# Designing a minibinder against a bacterial recombinase

The target is a bacterial recombinase.

Target sequence: MKSRSPTKVETAWMAKLTELGCCVCWREYDVHTPTEIHHIDGKTKPEAHLKTIGLCYRHHREGVNNDRYVSRHPFKREFEKRYGTESSLLNWTRQQFE

Starting binder sequence: MLSLREKSKRYHRRVFRKFLRAFPYEFKKGKKGSKKRKKAFKKMYKKAFPEYFSEEGINNYYRLFLKFLKELNQ

This is the structural model for those sequences.
């Protein structure tokens, strides 16, 4: 099953994520870093494009698991242990815009 | 006290002003986006964020930069 393109509302949400920066870098280091868009619930479900957070390359796809930091892909368990569940990161991210 | 949204906005706009100073011709007011404009942006992005080098990250930040340029024309 292929994912659909985001609507205008979903695109605006992802633009907000880009403006905010990596949620992990904010929480761990209090700094803004450029970010990628991570779909915490995959791309094919009805609200997938709203269940997204910003993660920088290091925390998203670099593929590192060491004492300094953990990348979400492929280390979901280790990532969530260190930084919080993906749902909690989404909730925290949403709170920045309330 | 500044929200994280305001801290982020101040930070990336400061970065973008540095980009404008480095490539004033490619980014000047009234000039539309082009391959040369995006190439100049990528050069400055790689200097500013060498640890966060990915095509997705660059493209996301470029869209933010274009929004910044649009706001300057107002």
């Amino acid at each position: 099953m292929k994912s659909r393109s985001p609507t205008k509302v979903e695109t605006a949400w992802m633009a907000k994520l880009t403006e905010l920066g990596c949620c992990v870098c904010w929480r761990e280091y209090d700094v803004h870093t450029p970010t990628e868009i991570h779909h915490i619930d995959g791309k094919t479900k009805p609200e997938a494009h709203l269940k997204t957070i910003g993660l920088c390359y290091r925390h998203h796809r670099e593929g590192v698991n060491n004492d300094r930091y953990v990348s979400r892909h492929p280390f979901k368990r280790e990532f969530e242990k260190r930084y919080g569940t993906e749902s909690s990161l989404l909730n925290w991210t949403r709170q920045q815009f309330e | 006290m500044l929200s994280l949204r305001e801290k982020s906005k101040r930070y990336h706009r400061r970065v973008f002003r540095k980009f404008l100073r480095a490539f004033p011709y490619e980014f000047k007011k009234g000039k539309k986006g082009s391959k040369k404009r995006k190439k100049a942006f990528k050069k400055m992005y790689k200097k500013a964020f060498p640890e966060y080098f990915s095509e997705e990250g660059i493209n996301n930040y470029y869209r933010l930069f274009l929004k910044f340029l649009k706001e300057l024309n107002q």

All structures and binding effects here are computed predictions, so experiments might show something different.

## Helix 1, the loops and the start of helix 3

Q: Binder K9, in helix 1, has no steady contact with the target. What is the binding consequence of K9R?

A: Predicted binding is essentially unaltered, and K9 stays. R9 makes no steady contact either, so this exchange of positive side chains probably matters little to the interface.

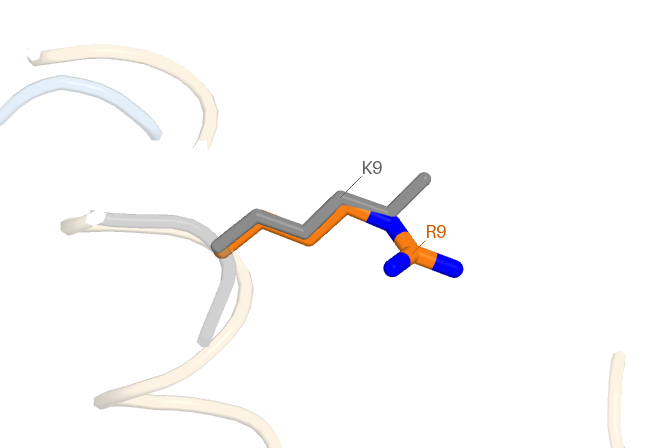
Binder edit K9R, with the old side chain gray and the new one orange; target residues, blue in close-ups, are too distant to appear here. In every panel, a dashed line is a polar contact in that particular model; the text goes by what most predictions agree on, which may be fewer bonds.

Q: Binder S54, in the loop before helix 3, hydrogen-bonds to target E36 and rests against target Y57. How does S54F change binding?

A: It sharply erodes predicted binding and is dropped. The candidate cannot be placed reliably on the target. Phenylalanine lacks serine's hydroxyl and may be too bulky here.

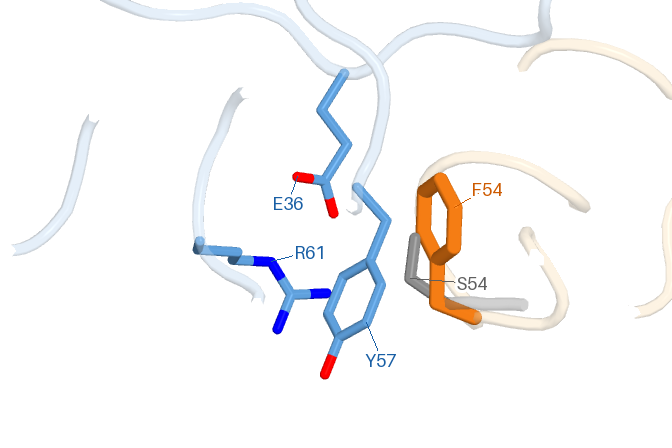
Binder edit S54F with target E36, Y57 and R61.

Q: Binder E56, in helix 3, hydrogen-bonds to the backbone of target I37 and lies against target E36, which is also negative. Is E56W better, worse or the same?

A: Far worse in the prediction, so E56 stays. W56 touches target I37 without the hydrogen bond, and contacts shift along helix 1. Losing that bond may cost more than relieving the charge repulsion gains.

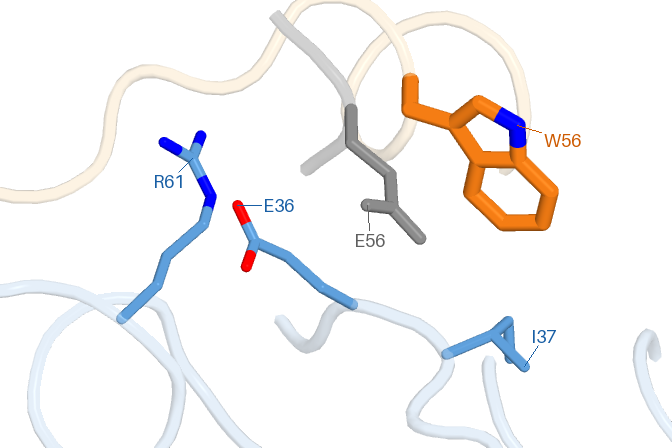
Binder edit E56W with target E36, I37 and R61.

Q: Binder F27 sits in a loop and has no steady target contact. What is the call on F27I: keep, cut or indifferent?

A: Cut; predicted binding worsens. I27 also lacks a steady partner on the target, so the contacts do not explain the loss.

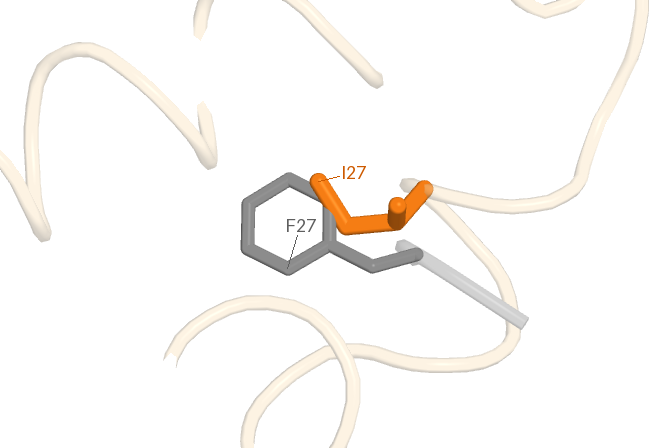
Binder edit F27I, with no target residue near enough to draw.

Q: Binder loop residues F49 and Y52 and helix 3 residue Y61 all meet target P34. Y52 also touches target T33, C56 and R58, while Y61 hydrogen-bonds to target H32. What is the consequence of combining F49Y, Y52A and Y61I?

A: Greatly reduced predicted binding, and the edits are discarded. No dependable bound arrangement emerges. Aromatic rings sit well against proline, so removing those at 52 and 61 may dismantle an anchor, though no single edit can be blamed.

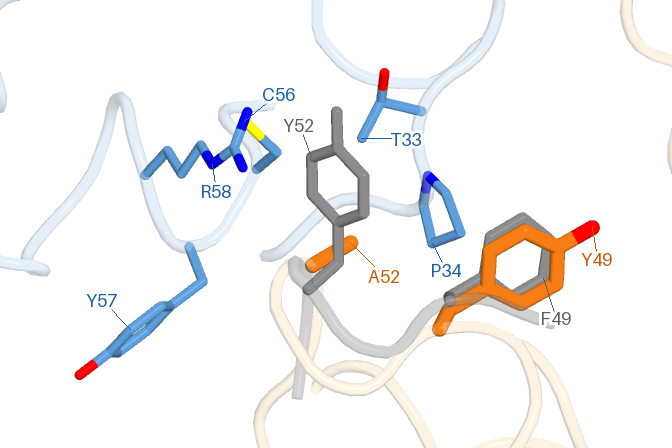
Binder edits Y52A and F49Y with target T33, P34, C56, Y57 and R58.

Q: Binder G57, in helix 3, only grazes target T35 and E36. How does G57S change binding?

A: It boosts predicted binding, and this candidate becomes the best design so far. S57 brushes the same residues, while binder N60 gains contact with target T18. Serine is less flexible than glycine and may steady the helix while adding little bulk.

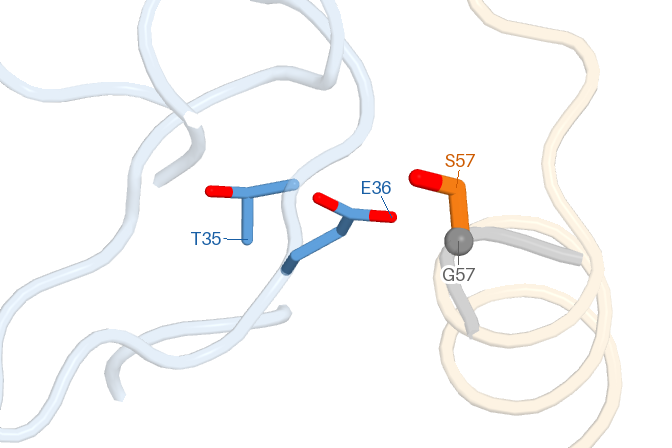
Binder edit G57S with target T35 and E36.

## Around target E19 and the H32–E36 stretch

Q: Binder S8, in helix 1, hydrogen-bonds to target W26, H32 and the L20 backbone. Binder Y45, in helix 2, touches target P34, and binder S54 meets target E36 and Y57. Is a candidate with S8V, Y45W and S54N better, worse or the same?

A: Worse by prediction, so none is kept. V8 lies against target E19, L20 and W26 without hydrogen bonds, W45 loses steady contact, and N54 only skims target E36 and R61. Binder Y52 also loses target T33 and R58. Any of these changes could contribute.

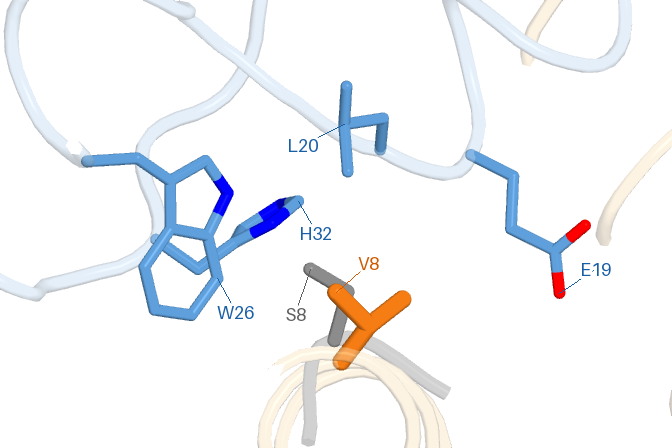
Binder edit S8V with target E19, L20, W26 and H32.

Q: Binder Y45 touches target P34, binder Y52 spans target T33, P34, C56 and R58, and binder S57 grazes target T35 and E36. What is the call on Y45V, Y52W and S57N together?

A: Cut; modelled binding worsens greatly. V45 has no steady contact, and W52 trades target C56 and R58 for Y57. N57 touches target E36 and hydrogen-bonds to the T35 backbone, which apparently cannot offset the other changes.

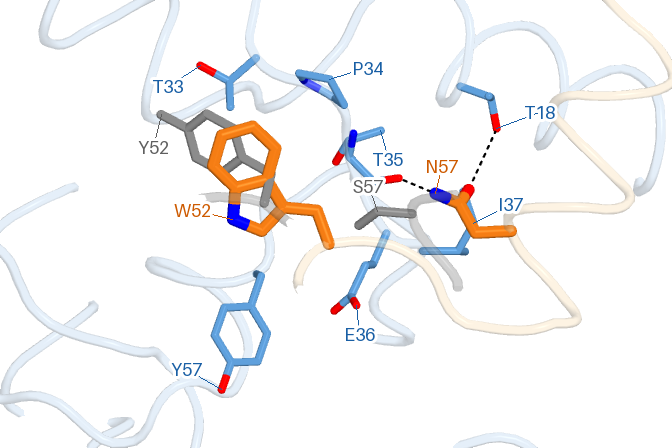
Binder edits Y52W and S57N with target T18, T33, P34, T35, E36, I37 and Y57.

Q: Binder L64, in helix 3, rests against target T18 and E19. What is the binding consequence of L64D?

A: Predicted binding is greatly reduced, and L64 stays. D64 hardly reaches either residue, and binder K67 loses its salt bridge to target E19. The new negative charge probably repels that glutamate.

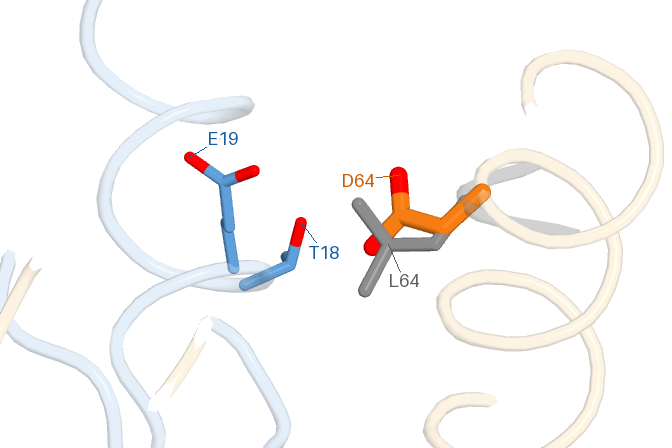
Binder edit L64D with target T18 and E19.

Q: Binder loop residue F49 lies against target P34. How does F49Y alone change binding?

A: It erodes computed binding and is dropped. Y49 still meets the proline, and binder E51 gains a salt bridge to target R58, but binder N60 loses contact with target T18. The added hydroxyl may suit this spot poorly, though the contacts give no clear cause.

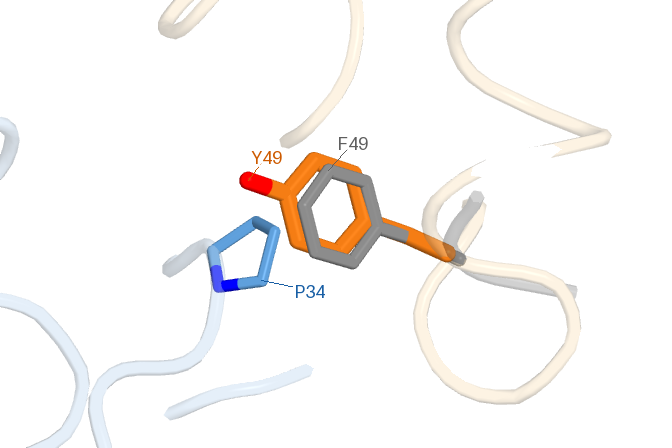
Binder edit F49Y with target P34.

Q: In helix 1, binder Y11 touches target H32, and binder H12 grazes target E19 and H32. Binder S57 brushes target T35 and E36. Are Y11L, H12T and S57R together better, worse or the same?

A: Far worse in the prediction, and all are discarded. L11 and T12 keep similar contacts, while R57 presses against target P34, T35 and E36. Binder S8 loses target H32, and binder Y45 loses target P34. The long arginine may displace its neighbours, but its effect is not isolated.

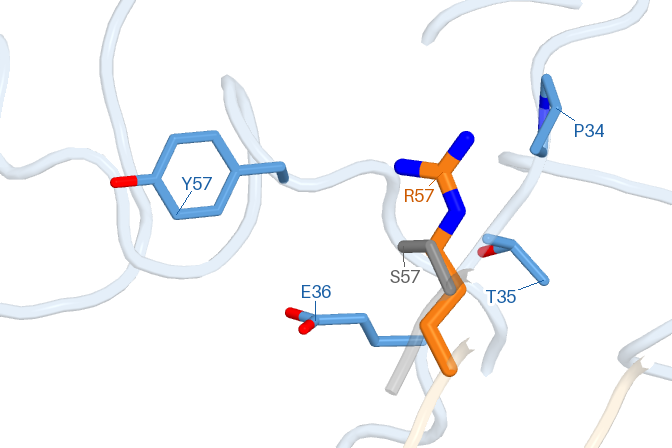
Binder edit S57R with target P34, T35, E36 and Y57.

## Helix 3 and the binder's loops

Q: Binder S57 has only light contact with target T35 and E36. Is S57K one to keep, one to cut, or indifferent?

A: Cut; predicted binding worsens greatly. The candidate has no reliable placement on the target. Lysine could in principle pair with target E36, but there may be too little room for so long a side chain.

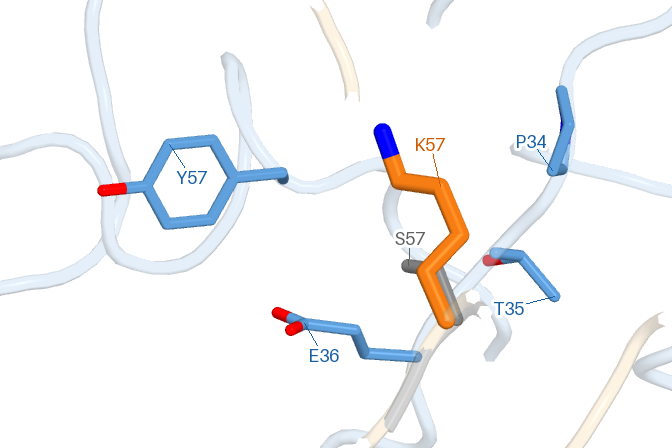
Binder edit S57K laid onto the earlier design's pose, with target P34, T35, E36 and Y57.

Q: Binder E56 sits beside target E36 and hydrogen-bonds to the target I37 backbone. What is the consequence of E56F?

A: Reduced predicted binding, so E56 stays. F56 settles against target T11, M14, A15, T18 and I37, while binder E51 and Y52 lose target R58. As with tryptophan, the backbone bond goes, as does the bond from binder S8 to target W26. A ring here seems to disturb the wider fit.

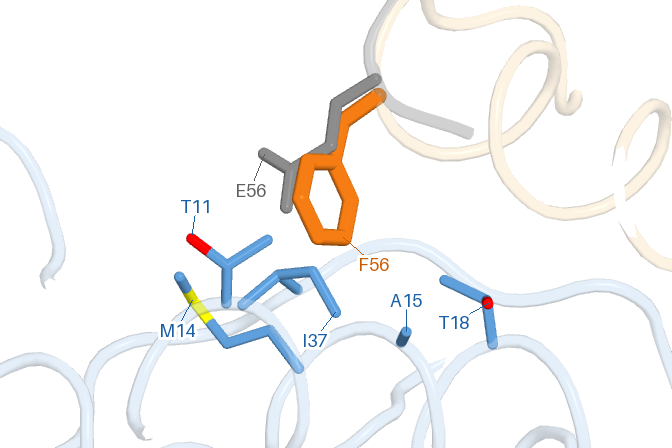
Binder edit E56F, with the old binder laid onto the new pose beside target T11, M14, A15, T18 and I37.

Q: Binder loop residues Y25 and F27 have no steady target contact, and binder S57 skims target T35 and E36. How do Y25K, F27L and S57G together change binding?

A: They sharply erode predicted binding and are dropped. Contacts are essentially unchanged and do not explain it. Restoring glycine undoes an earlier gain, and the loop edits may also unsettle the binder's own fold.

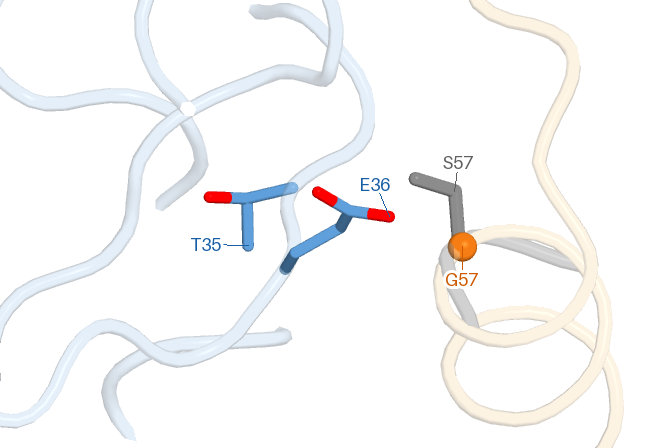
Binder edit S57G with target T35 and E36.

Q: Binder S54 hydrogen-bonds to target E36 and touches target Y57. Is S54Y better, worse or the same as the best design so far?

A: Far worse by prediction, so S54 stays. Y54 still touches target Y57 but loses the bond to E36. Binder Y52 loses target R58, and binder K67 its salt bridge to target E19. Together with S54F, this suggests that a large ring cannot replace a short hydrogen-bonding side chain here.

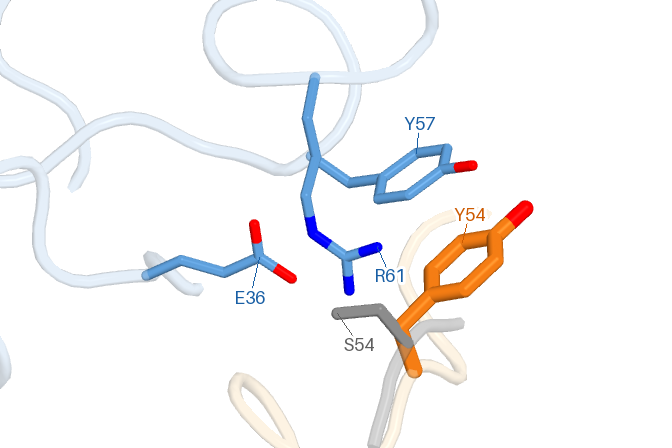
Binder edit S54Y with target E36, Y57 and R61.

## Where helices 1 and 3 meet the target

Q: In helix 1, binder R5 touches target Q96 and F97, and binder S8 hydrogen-bonds to target W26, H32 and the L20 backbone. In helix 3, binder L64 meets target T18 and E19. What is the call on R5L, S8A and L64N together?

A: Keep; predicted binding improves, making this the best design so far. L5 lies against target E19 and F97, A8 touches target L20, and N64 hydrogen-bonds to target T18. Binder H12 gains contact with target E19.

Leucine and alanine favor helices and suit nonpolar neighbours, which may offset serine's lost bonds. Asparagine offers a polar group without aspartate's charge. These edits arrive together, so none earns the credit alone.

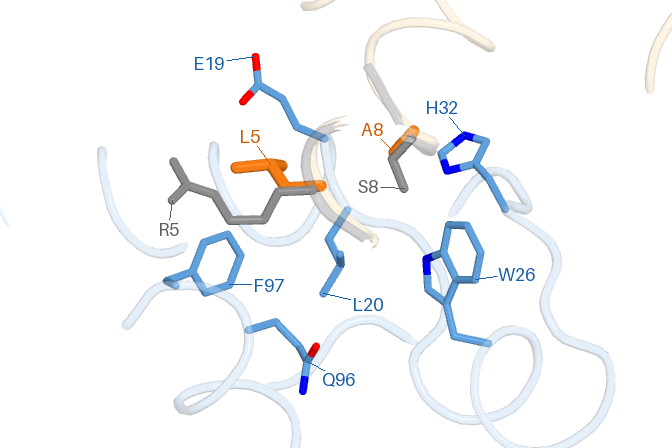
Binder edits S8A and R5L with target E19, L20, W26, H32, Q96 and F97.

Q: Binder Y61, in helix 3, hydrogen-bonds to target H32 and rests against target H32 and P34. What is the binding consequence of Y61F?

A: Reduced predicted binding, and Y61 stays. F61 only grazes those residues, and binder K7 loses target W26, although binder H12 gains a bond to target H32. The tyrosine hydroxyl probably holds the ring in place.

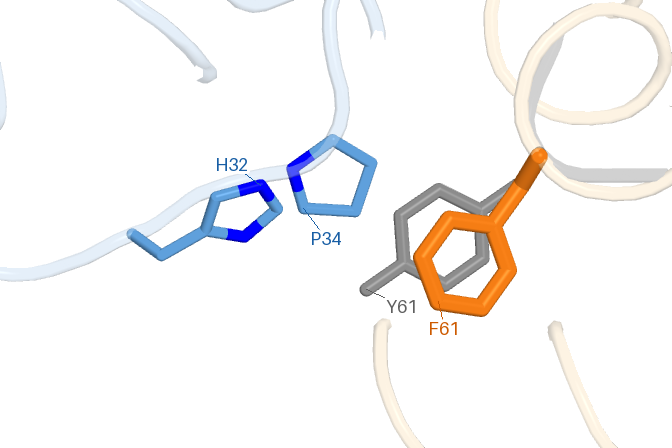
Binder edit Y61F with target H32 and P34.

## The whole interface

The best design overall carries R5L, S8A, G57S and L64N. It is predicted to bind better than the starting design, and its interface is modelled with confidence.

Final binder sequence: MLSLLEKAKRYHRRVFRKFLRAFPYEFKKGKKGSKKRKKAFKKMYKKAFPEYFSEESINNYYRNFLKFLKELNQ

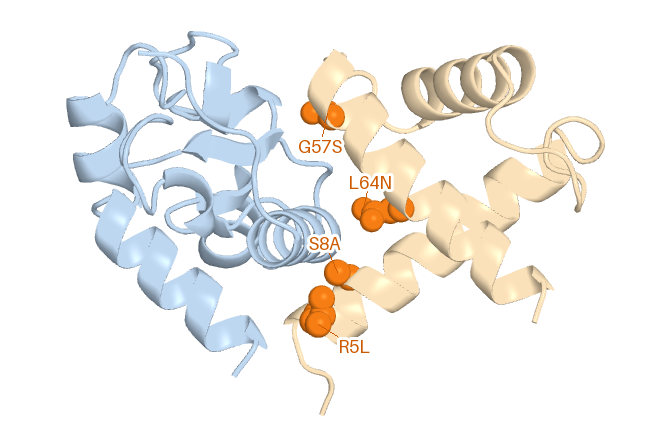
The final complex, with the target pale blue, the binder pale orange and side chains that differ from the start as orange spheres.

The predictions favor an aromatic cluster around target P34, formed by binder Y45, F49, Y52 and Y61. Phenylalanine is preferred to tyrosine at 49, and the reverse holds at 61, where the hydroxyl reaches target H32. Evidence for Y45 and Y52 comes only from combined edits.

Near target E36 and I37, they favor small serines at binder positions 54 and 57 and a hydrogen-bonding glutamate at 56. Toward target T18, E19, L20 and F97, they favor nonpolar L5, small A8 and neutral, polar N64 as a set on the binder. These sit alongside retained contacts from binder L4 and K7 to target W26, and the salt bridge from binder K67 to target E19.

On the binder, the predictions argue against aromatic rings at 54 or 56, lysine and probably other long side chains at 57, and a negative charge at 64. They also favor keeping F27, even though it has no steady contact with the target.